Changing a minibinder against a GntR-type helix-turn-helix protein

The target is a protein containing a GntR-type helix-turn-helix domain, a fold common among bacterial transcription regulators.

Target sequence: MLIEIDFNSDEAIYIQLRNQIILGIATSMFQEGDSLPSVRQLAETIGVNMHTVNKAYAVLKQEGFISLDKRRGAVICVDIDKIKALEEMREQLRLVLAKGCCKNITREEVHVLVDDIFDTYSVILRKADTERFY

The starting binder has 65 residues and two helices: SREEAKLDARIYLLLVIKTMILINEVKAALAEAGGKSPRLKRRLRFLKRKYKEFKRKWKEAQAAM

The predicted pose of the binder on its target:
Amino acid sequence: MLIEIDFNSDEAIYIQLRNQIILGIATSMFQEGDSLPSVRQLAETIGVNMHTVNKAYAVLKQEGFISLDKRRGAVICVDIDKIKALEEMREQLRLVLAKGCCKNITREEVHVLVDDIFDTYSVILRKADTERFY
Amino acid sequence: SREEAKLDARIYLLLVIKTMILINEVKAALAEAGGKSPRLKRRLRFLKRKYKEFKRKWKEAQAAM
């Protein structure tokens, strides 16, 4: 999953923005209860229209990563039912692994990929910590 | 390298968004204090400086991708 804003990418900008916010949560840079910037603030800062940010926030709400509150705006709200989250993950993995099997990707190769992904989260957190601003 | 630039673009965009979150929190806290907290004013100035720094680094990383 690519998690940066790339205006030359084939992937829609709102998907890239959604993925970036999810990365911030996964790495603990964004925490439960954080109020994300307003749609206008974020759109101005990154140079996209407000519709793109609205769409990213709407998808994040639908996926259970934020709540939209009239007073507080978009708030990180990851109240995870772990059993339900594992069931959803199993369904996604079923399709991904089936495609992998069709391409002769072995169990061991899958385990290496999983480890690499988690290692990337650690790299991001360590590099962000070198900025030491909070 | 191009791979380093992609990683930097991820990191600095996250840091830009985080500083925006923190700036809004400090502005709200200043409003509750009637604008009278030198400590919160210093923190706001610091966060605004970091916001500008991280936004610049984000733009540089994007250009290098």

The target's site includes helical stretches around Q20, T45 and I124, loops around F30 and D34, and the tail from E131 to Y134. All structures and binding outcomes here come from computation, and none has been measured. Every change is made in the binder, and each mutant is compared with the current lead, initially the starting design.

1. Q: How do L13V and I17F together affect binding? A: They bring a large predicted loss. In the current lead, both sit in the first helix, L13 against target Q20 and I17 against target F30, P37 and L42. The mutant cannot be placed reliably, so its contacts are unknown. Valine may be too short, or phenylalanine too bulky.

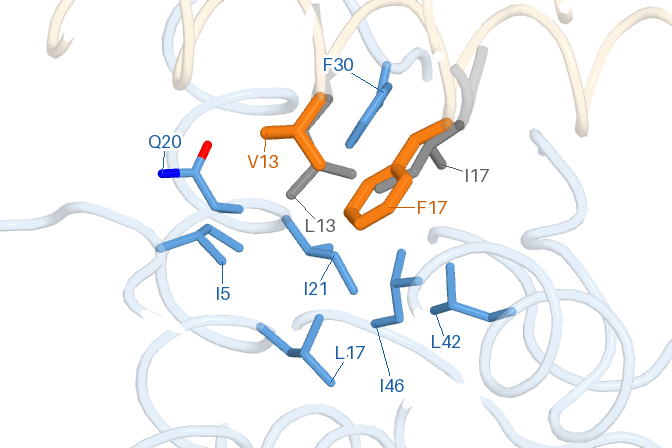
Binder changes I17F and L13V near target Q20, F30 and L42, with old side chains gray, new ones orange and target residues blue. The close-ups each come from a single predicted structure, whose polar contacts are dashed; the text follows the consensus of the predictions, so the two can differ.

2. Q: What follows from I11L with I21S? A: This pair is predicted to weaken binding greatly, and its position on the target is uncertain. Binder I11 normally rests on target I124 and K127, while binder I21 covers target F30 and the D34 to L36 loop. Small, polar serine plausibly gives up that nonpolar cover, though the subtler leucine change could also contribute.

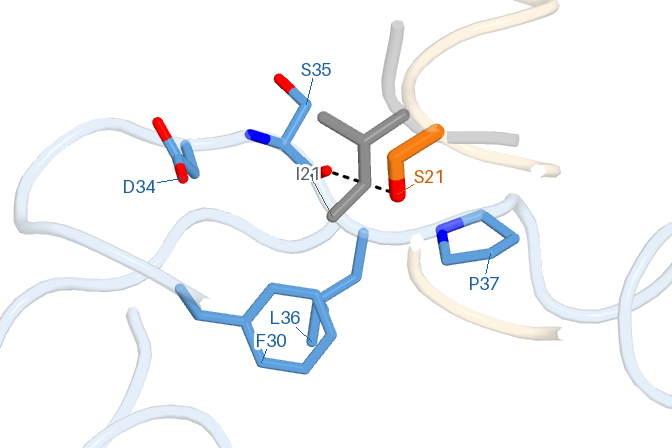
Binder I21S beside target F30, D34, S35 and L36.

3. Q: What about N24G and R43L? A: A large loss is predicted, with no dependable binding arrangement. Binder N24 hydrogen-bonds to target Q41 in the current lead, whereas R43, in the second helix, has no lasting partner. Glycine cannot make that side-chain bond and tends to loosen helices, which may explain the result.

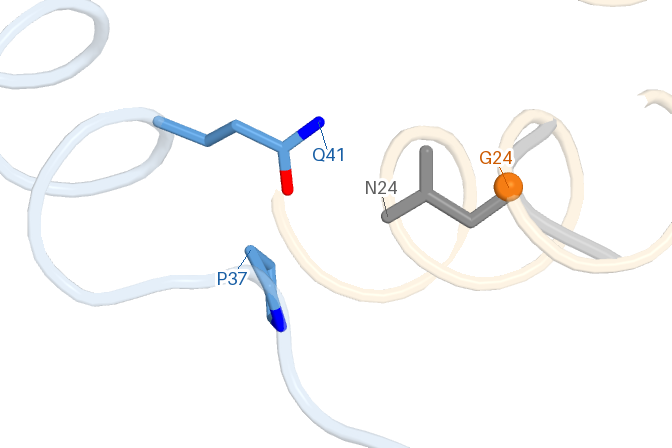
Binder N24G near target P37 and Q41, overlaid on the earlier design's pose.

4. Q: How does the binder fare with L13F and S37D? A: The pair is predicted to improve binding. Where binder L13 meets only target Q20, F13 also reaches target I5, L17 and I46, suggesting that the ring fills a hydrophobic hollow. Position 37, in the binder's loop, stays off the target, although an indirect effect remains possible. This mutant becomes the current lead.

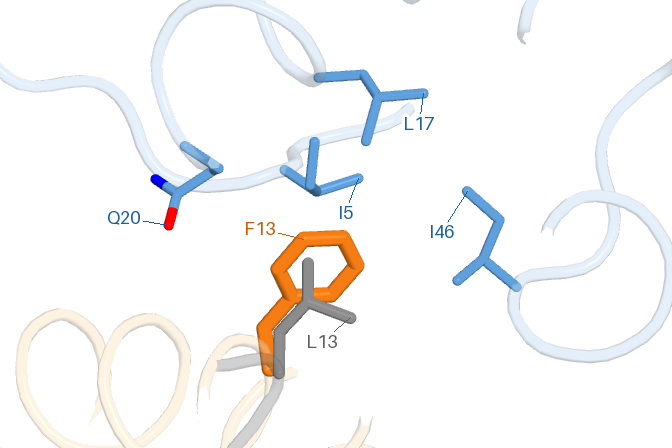
Binder L13F among target I5, L17, Q20 and I46.

5. Q: What do L14W and K55R do? A: They are predicted to impair binding severely. Binder W14 retains leucine's contacts with target L23, G24, M29 and F30, adding I124 and a hydrogen bond to the Q20 backbone. Binder R55 stays against target T45 and bonds to its backbone. However, binder I11 loses target I124, and binder K18 trades target F30 for M29. Tryptophan may crowd its neighbours, so added contacts need not mean a better fit.

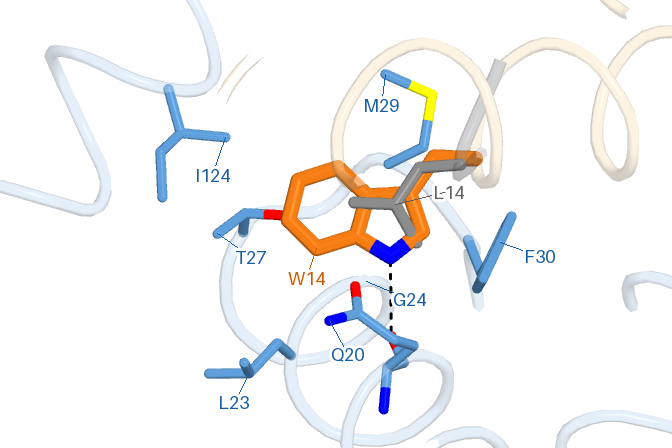
Binder L14W with target Q20, L23, G24, M29, F30 and I124.

6. Q: What is the effect of F13A plus L14R? A: The predicted loss is large, and the mutant finds no convincing placement. Alanine removes the ring lying against target I5, L17 and I46. Arginine brings a charge to the position facing nonpolar target L23, M29 and F30. Either could disrupt this hydrophobic patch.

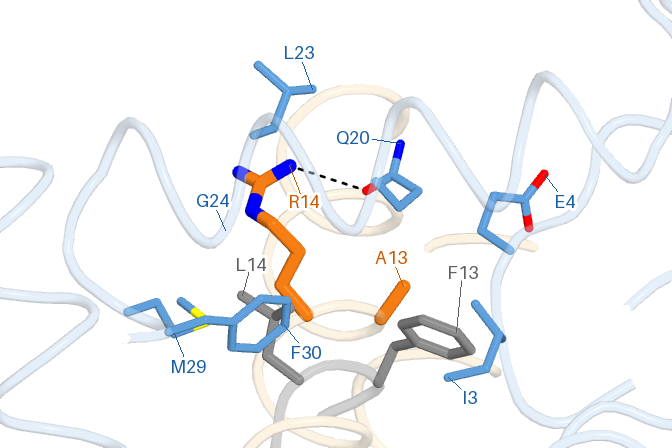
Binder L14R and F13A near target Q20, L23, M29 and F30.

7. Q: Where do K6N and N24H leave the binder? A: Binding is predicted to weaken sharply, with the complex too uncertain to interpret. In the current lead, K6 only grazes target E4, while N24 bonds to target Q41. Histidine can form hydrogen bonds too, but its ring may not match asparagine's geometry. As with N24G, a second change prevents firm attribution.

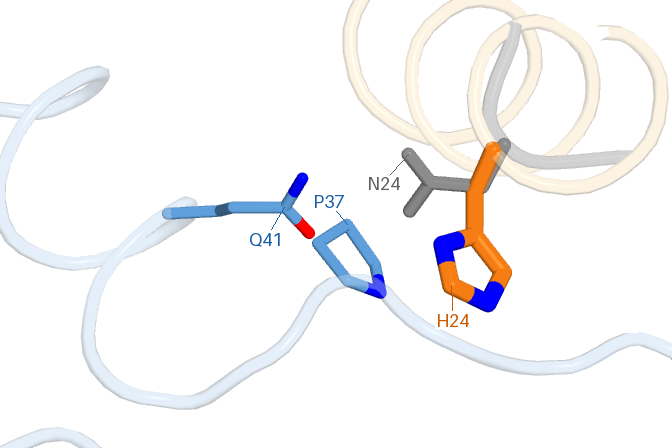
Binder N24H near target P37 and Q41, overlaid on the earlier design's pose.

8. Q: What happens with L7T and P38E? A: The result is a large predicted loss. Binder L7 leans on target I124, a contact that T7 does not maintain, and binder I21 slips off target S35. Position 38, in the second helix, has no steady target partner before or after. Threonine is shorter and less suited to helices, but these modest contact differences hardly explain so large an effect.

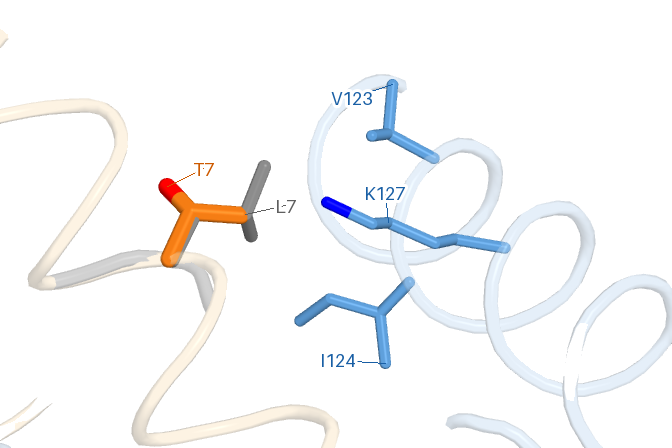
Binder L7T near target V123, I124 and K127.

9. Q: How do A5N and R10E compare with the current lead? A: They give a predicted gain. Binder R10 lies against target E4 and L23, while E10 keeps L23 and meets Q20 instead. Position 5 makes no lasting contact in either form. The shorter side chain may settle better here, though the contacts offer no clear reason for the gain. Both changes are carried forward.

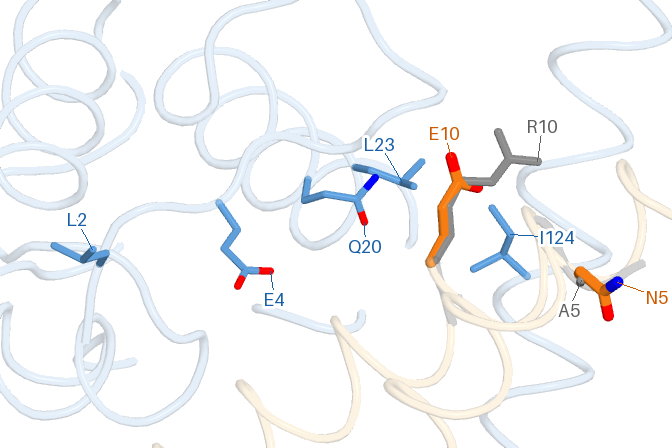
Binder R10E and A5N near target E4, Q20 and L23.

10. Q: What comes of E10L with Y12F? A: Predicted binding is essentially unchanged. Binder L10 touches target Q20 and L23 just as E10 does. Binder F12 remains against target E131 but lacks tyrosine's hydrogen bond, and binder L14 loses target L23. Unless opposing effects cancel, neither the charge at 10 nor the hydroxyl at 12 seems essential. The current lead stays.

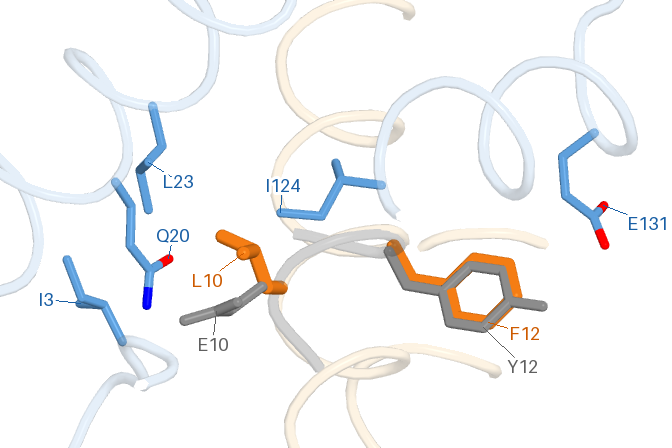
Binder E10L and Y12F near target Q20, L23 and E131.

11. Q: What is expected from R43Y and F54L in the second helix? A: They are predicted to impair binding. Binder Y43 settles on target Y134, which R43 merely brushes, and L54 keeps phenylalanine's partners, target E131 and F133. Binder F46 and K50 gain contacts with the tail, but Y12 loses target E131 and K18 loses its bond to the target M29 backbone. The rearrangement may cost the first helix more than it gives the second.

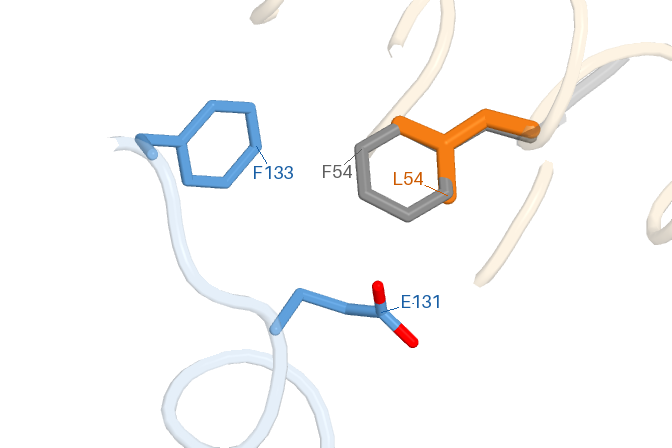
Binder F54L beside target E131 and F133.

12. Q: How does the combination of T19A and E53K fare? A: It is predicted to strengthen binding. Binder E53 places a negative charge near target E131, and K53 turns that repulsion into a salt bridge, a likely but unisolated source of the gain. Binder A19, L47 and K50 ease off target F133, and K18 leaves target F30. Meanwhile, binder F46 reaches target Y134 and K50 bonds to the target R132 backbone. This mutant is the new current lead.

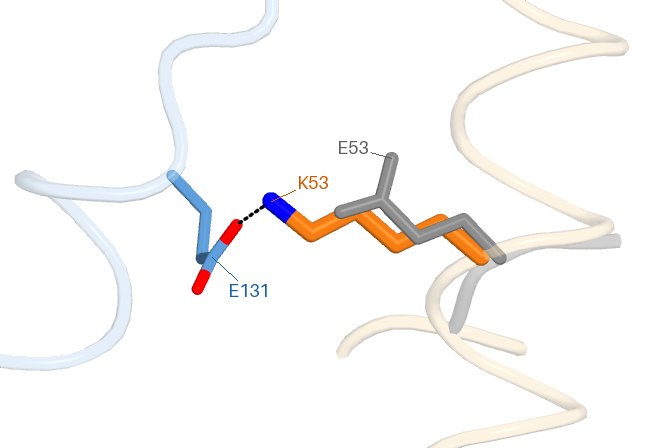
Binder E53K beside target E131.

13. Q: What do L7Q and F13M bring? A: A loss is predicted. Binder Q7 exchanges leucine's contact with target I124 for a hydrogen bond to target K127. Binder M13 holds target Q20 and I46 but no longer reaches I5 or L17, although binder L14 picks up target Q20. Flexible methionine probably fills the hollow less fully than the ring, consistent with the other residues tried there.

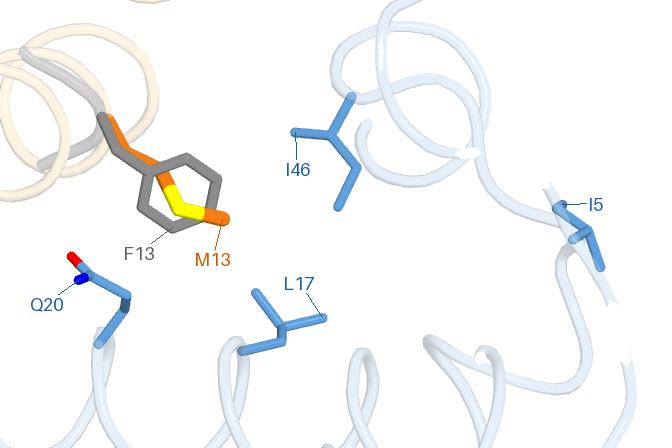
Binder F13M among target I5, L17, Q20 and I46.

14. Q: How does binding respond to D8E and K59Y? A: The prediction shows no real difference. Binder D8 forms a salt bridge with target K127, which the longer E8 does not sustain. Binder Y59 skims target T45, where K59 has no steady contact. The bridge may therefore contribute little, or tyrosine may compensate. Neither change is kept.

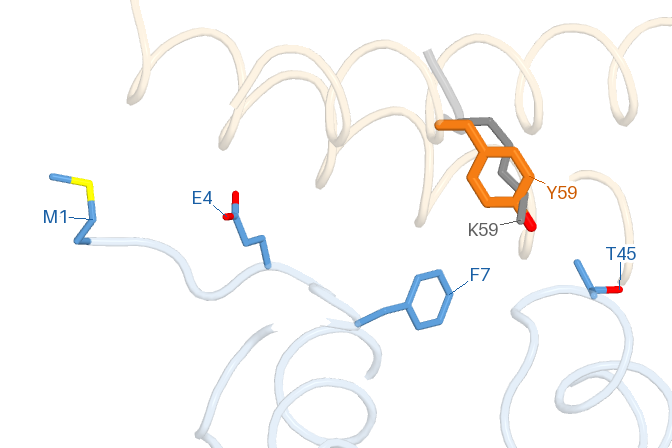
Binder K59Y near target M1, E4, F7 and T45.

15. Q: What results from M20I and R43I? A: The predicted loss is large, leaving no trustworthy arrangement of the complex. In the current lead, M20 spreads across target P37, Q41, L42 and T45, while R43 bonds to the target F133 backbone and rests on Y134. Stiff, branched isoleucine may not follow methionine's path, and it cannot supply arginine's side-chain bond.

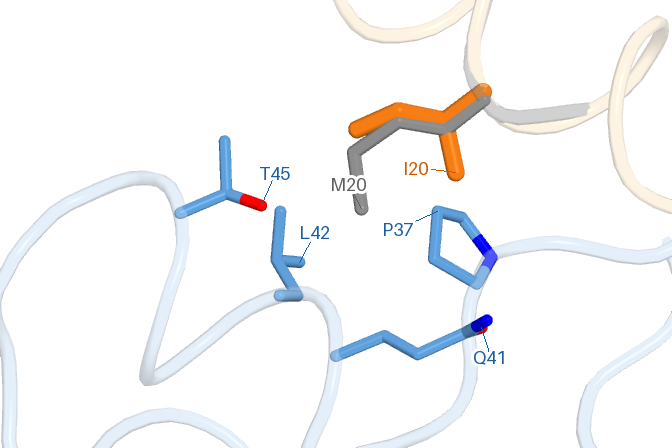
Binder M20I near target P37, Q41, L42 and T45, overlaid on the earlier design's pose.

16. Q: What about K18Y together with K50S? A: They are predicted to weaken binding markedly. Binder K18 bonds to the target M29 backbone, pairs with D34 and touches F133, whereas Y18 only lies against target F30 and R132. Binder S50 loses the bond to the target R132 backbone, and R43 loses its own to target F133. New contacts from binder I11 to target A128 and binder K57 to target E131 apparently cannot replace these polar anchors.

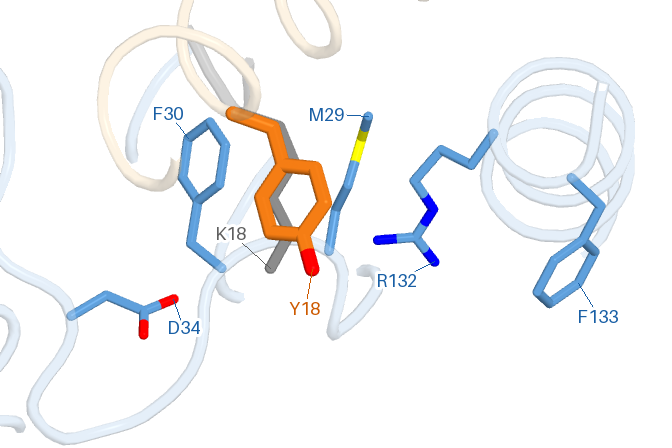
Binder K18Y with target M29, F30, D34, R132 and F133.

17. Q: What is the outcome of I11Q and L15I? A: This mutant shows a predicted loss. Binder Q11 keeps target K127 but releases I124, and I15 keeps target E131 and F133 but releases M29 and A128. Binder L7 and K50 add contacts, while I17, K53 and F54 lose some, including the K53 salt bridge. A polar residue at 11 and altered branching at 15 probably loosen the nonpolar fit.

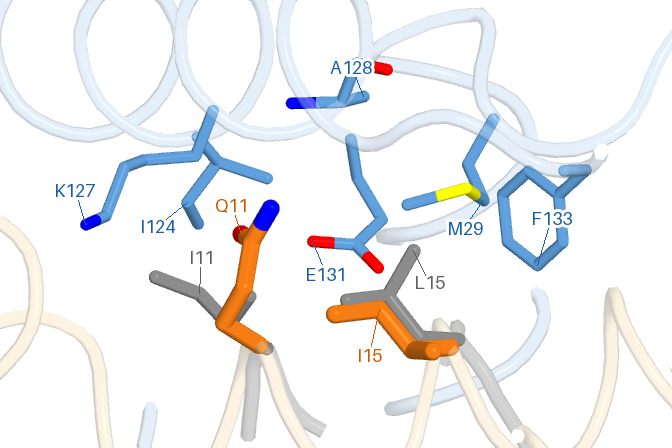
Binder L15I and I11Q near target M29, I124, K127, A128, E131 and F133.

The best design overall is mutant 12, carrying A5N, R10E, L13F, T19A, S37D and E53K. Its interface is modelled with confidence, and it is predicted to bind far better than the starting design.

Final sequence: SREENKLDAEIYFLLVIKAMILINEVKAALAEAGGKDPRLKRRLRFLKRKYKKFKRKWKEAQAAM

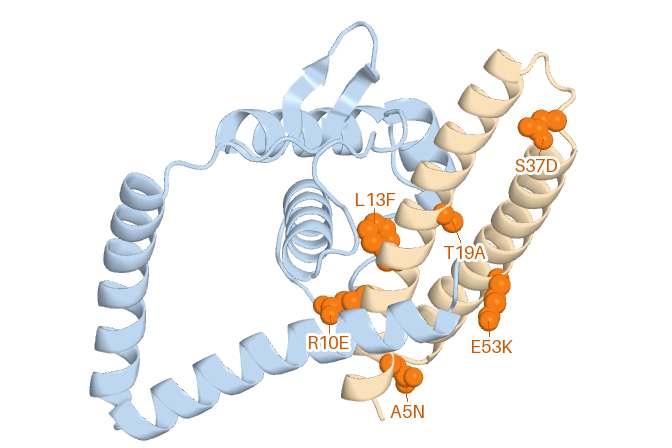
The whole final complex, with the target pale blue, the binder pale orange and side chains differing from the start shown as orange spheres.

Because the changes come in pairs, preferences at single positions remain inferences. The predictions favor a hydrophobic face on the binder's first helix, with an aromatic ring at 13 reaching target I5, L17 and I46. They favor leucine at binder positions 14 and 15 around target M29, isoleucine at 17 and 21 against target F30, and methionine at 20 across target P37 to T45. Binder L7 and I11 supply nonpolar cover for target I124.

Around that face, the predictions favor binder K18 pairing with target D34 and binder N24 bonding to target Q41. On the second helix, they favor a positive charge at 53 opposite target E131, long hydrogen-bond donors at 43 and 50 for the tail's backbone, and phenylalanine at 54 against target F133. Binder positions 8, 10, 12 and 59 appear more tolerant.

The predictions argue against shrinking binder residue 13, adding bulk at 14 or 17, putting polar or charged groups on the hydrophobic face, removing the lysine anchors, or facing target E131 with another negative charge.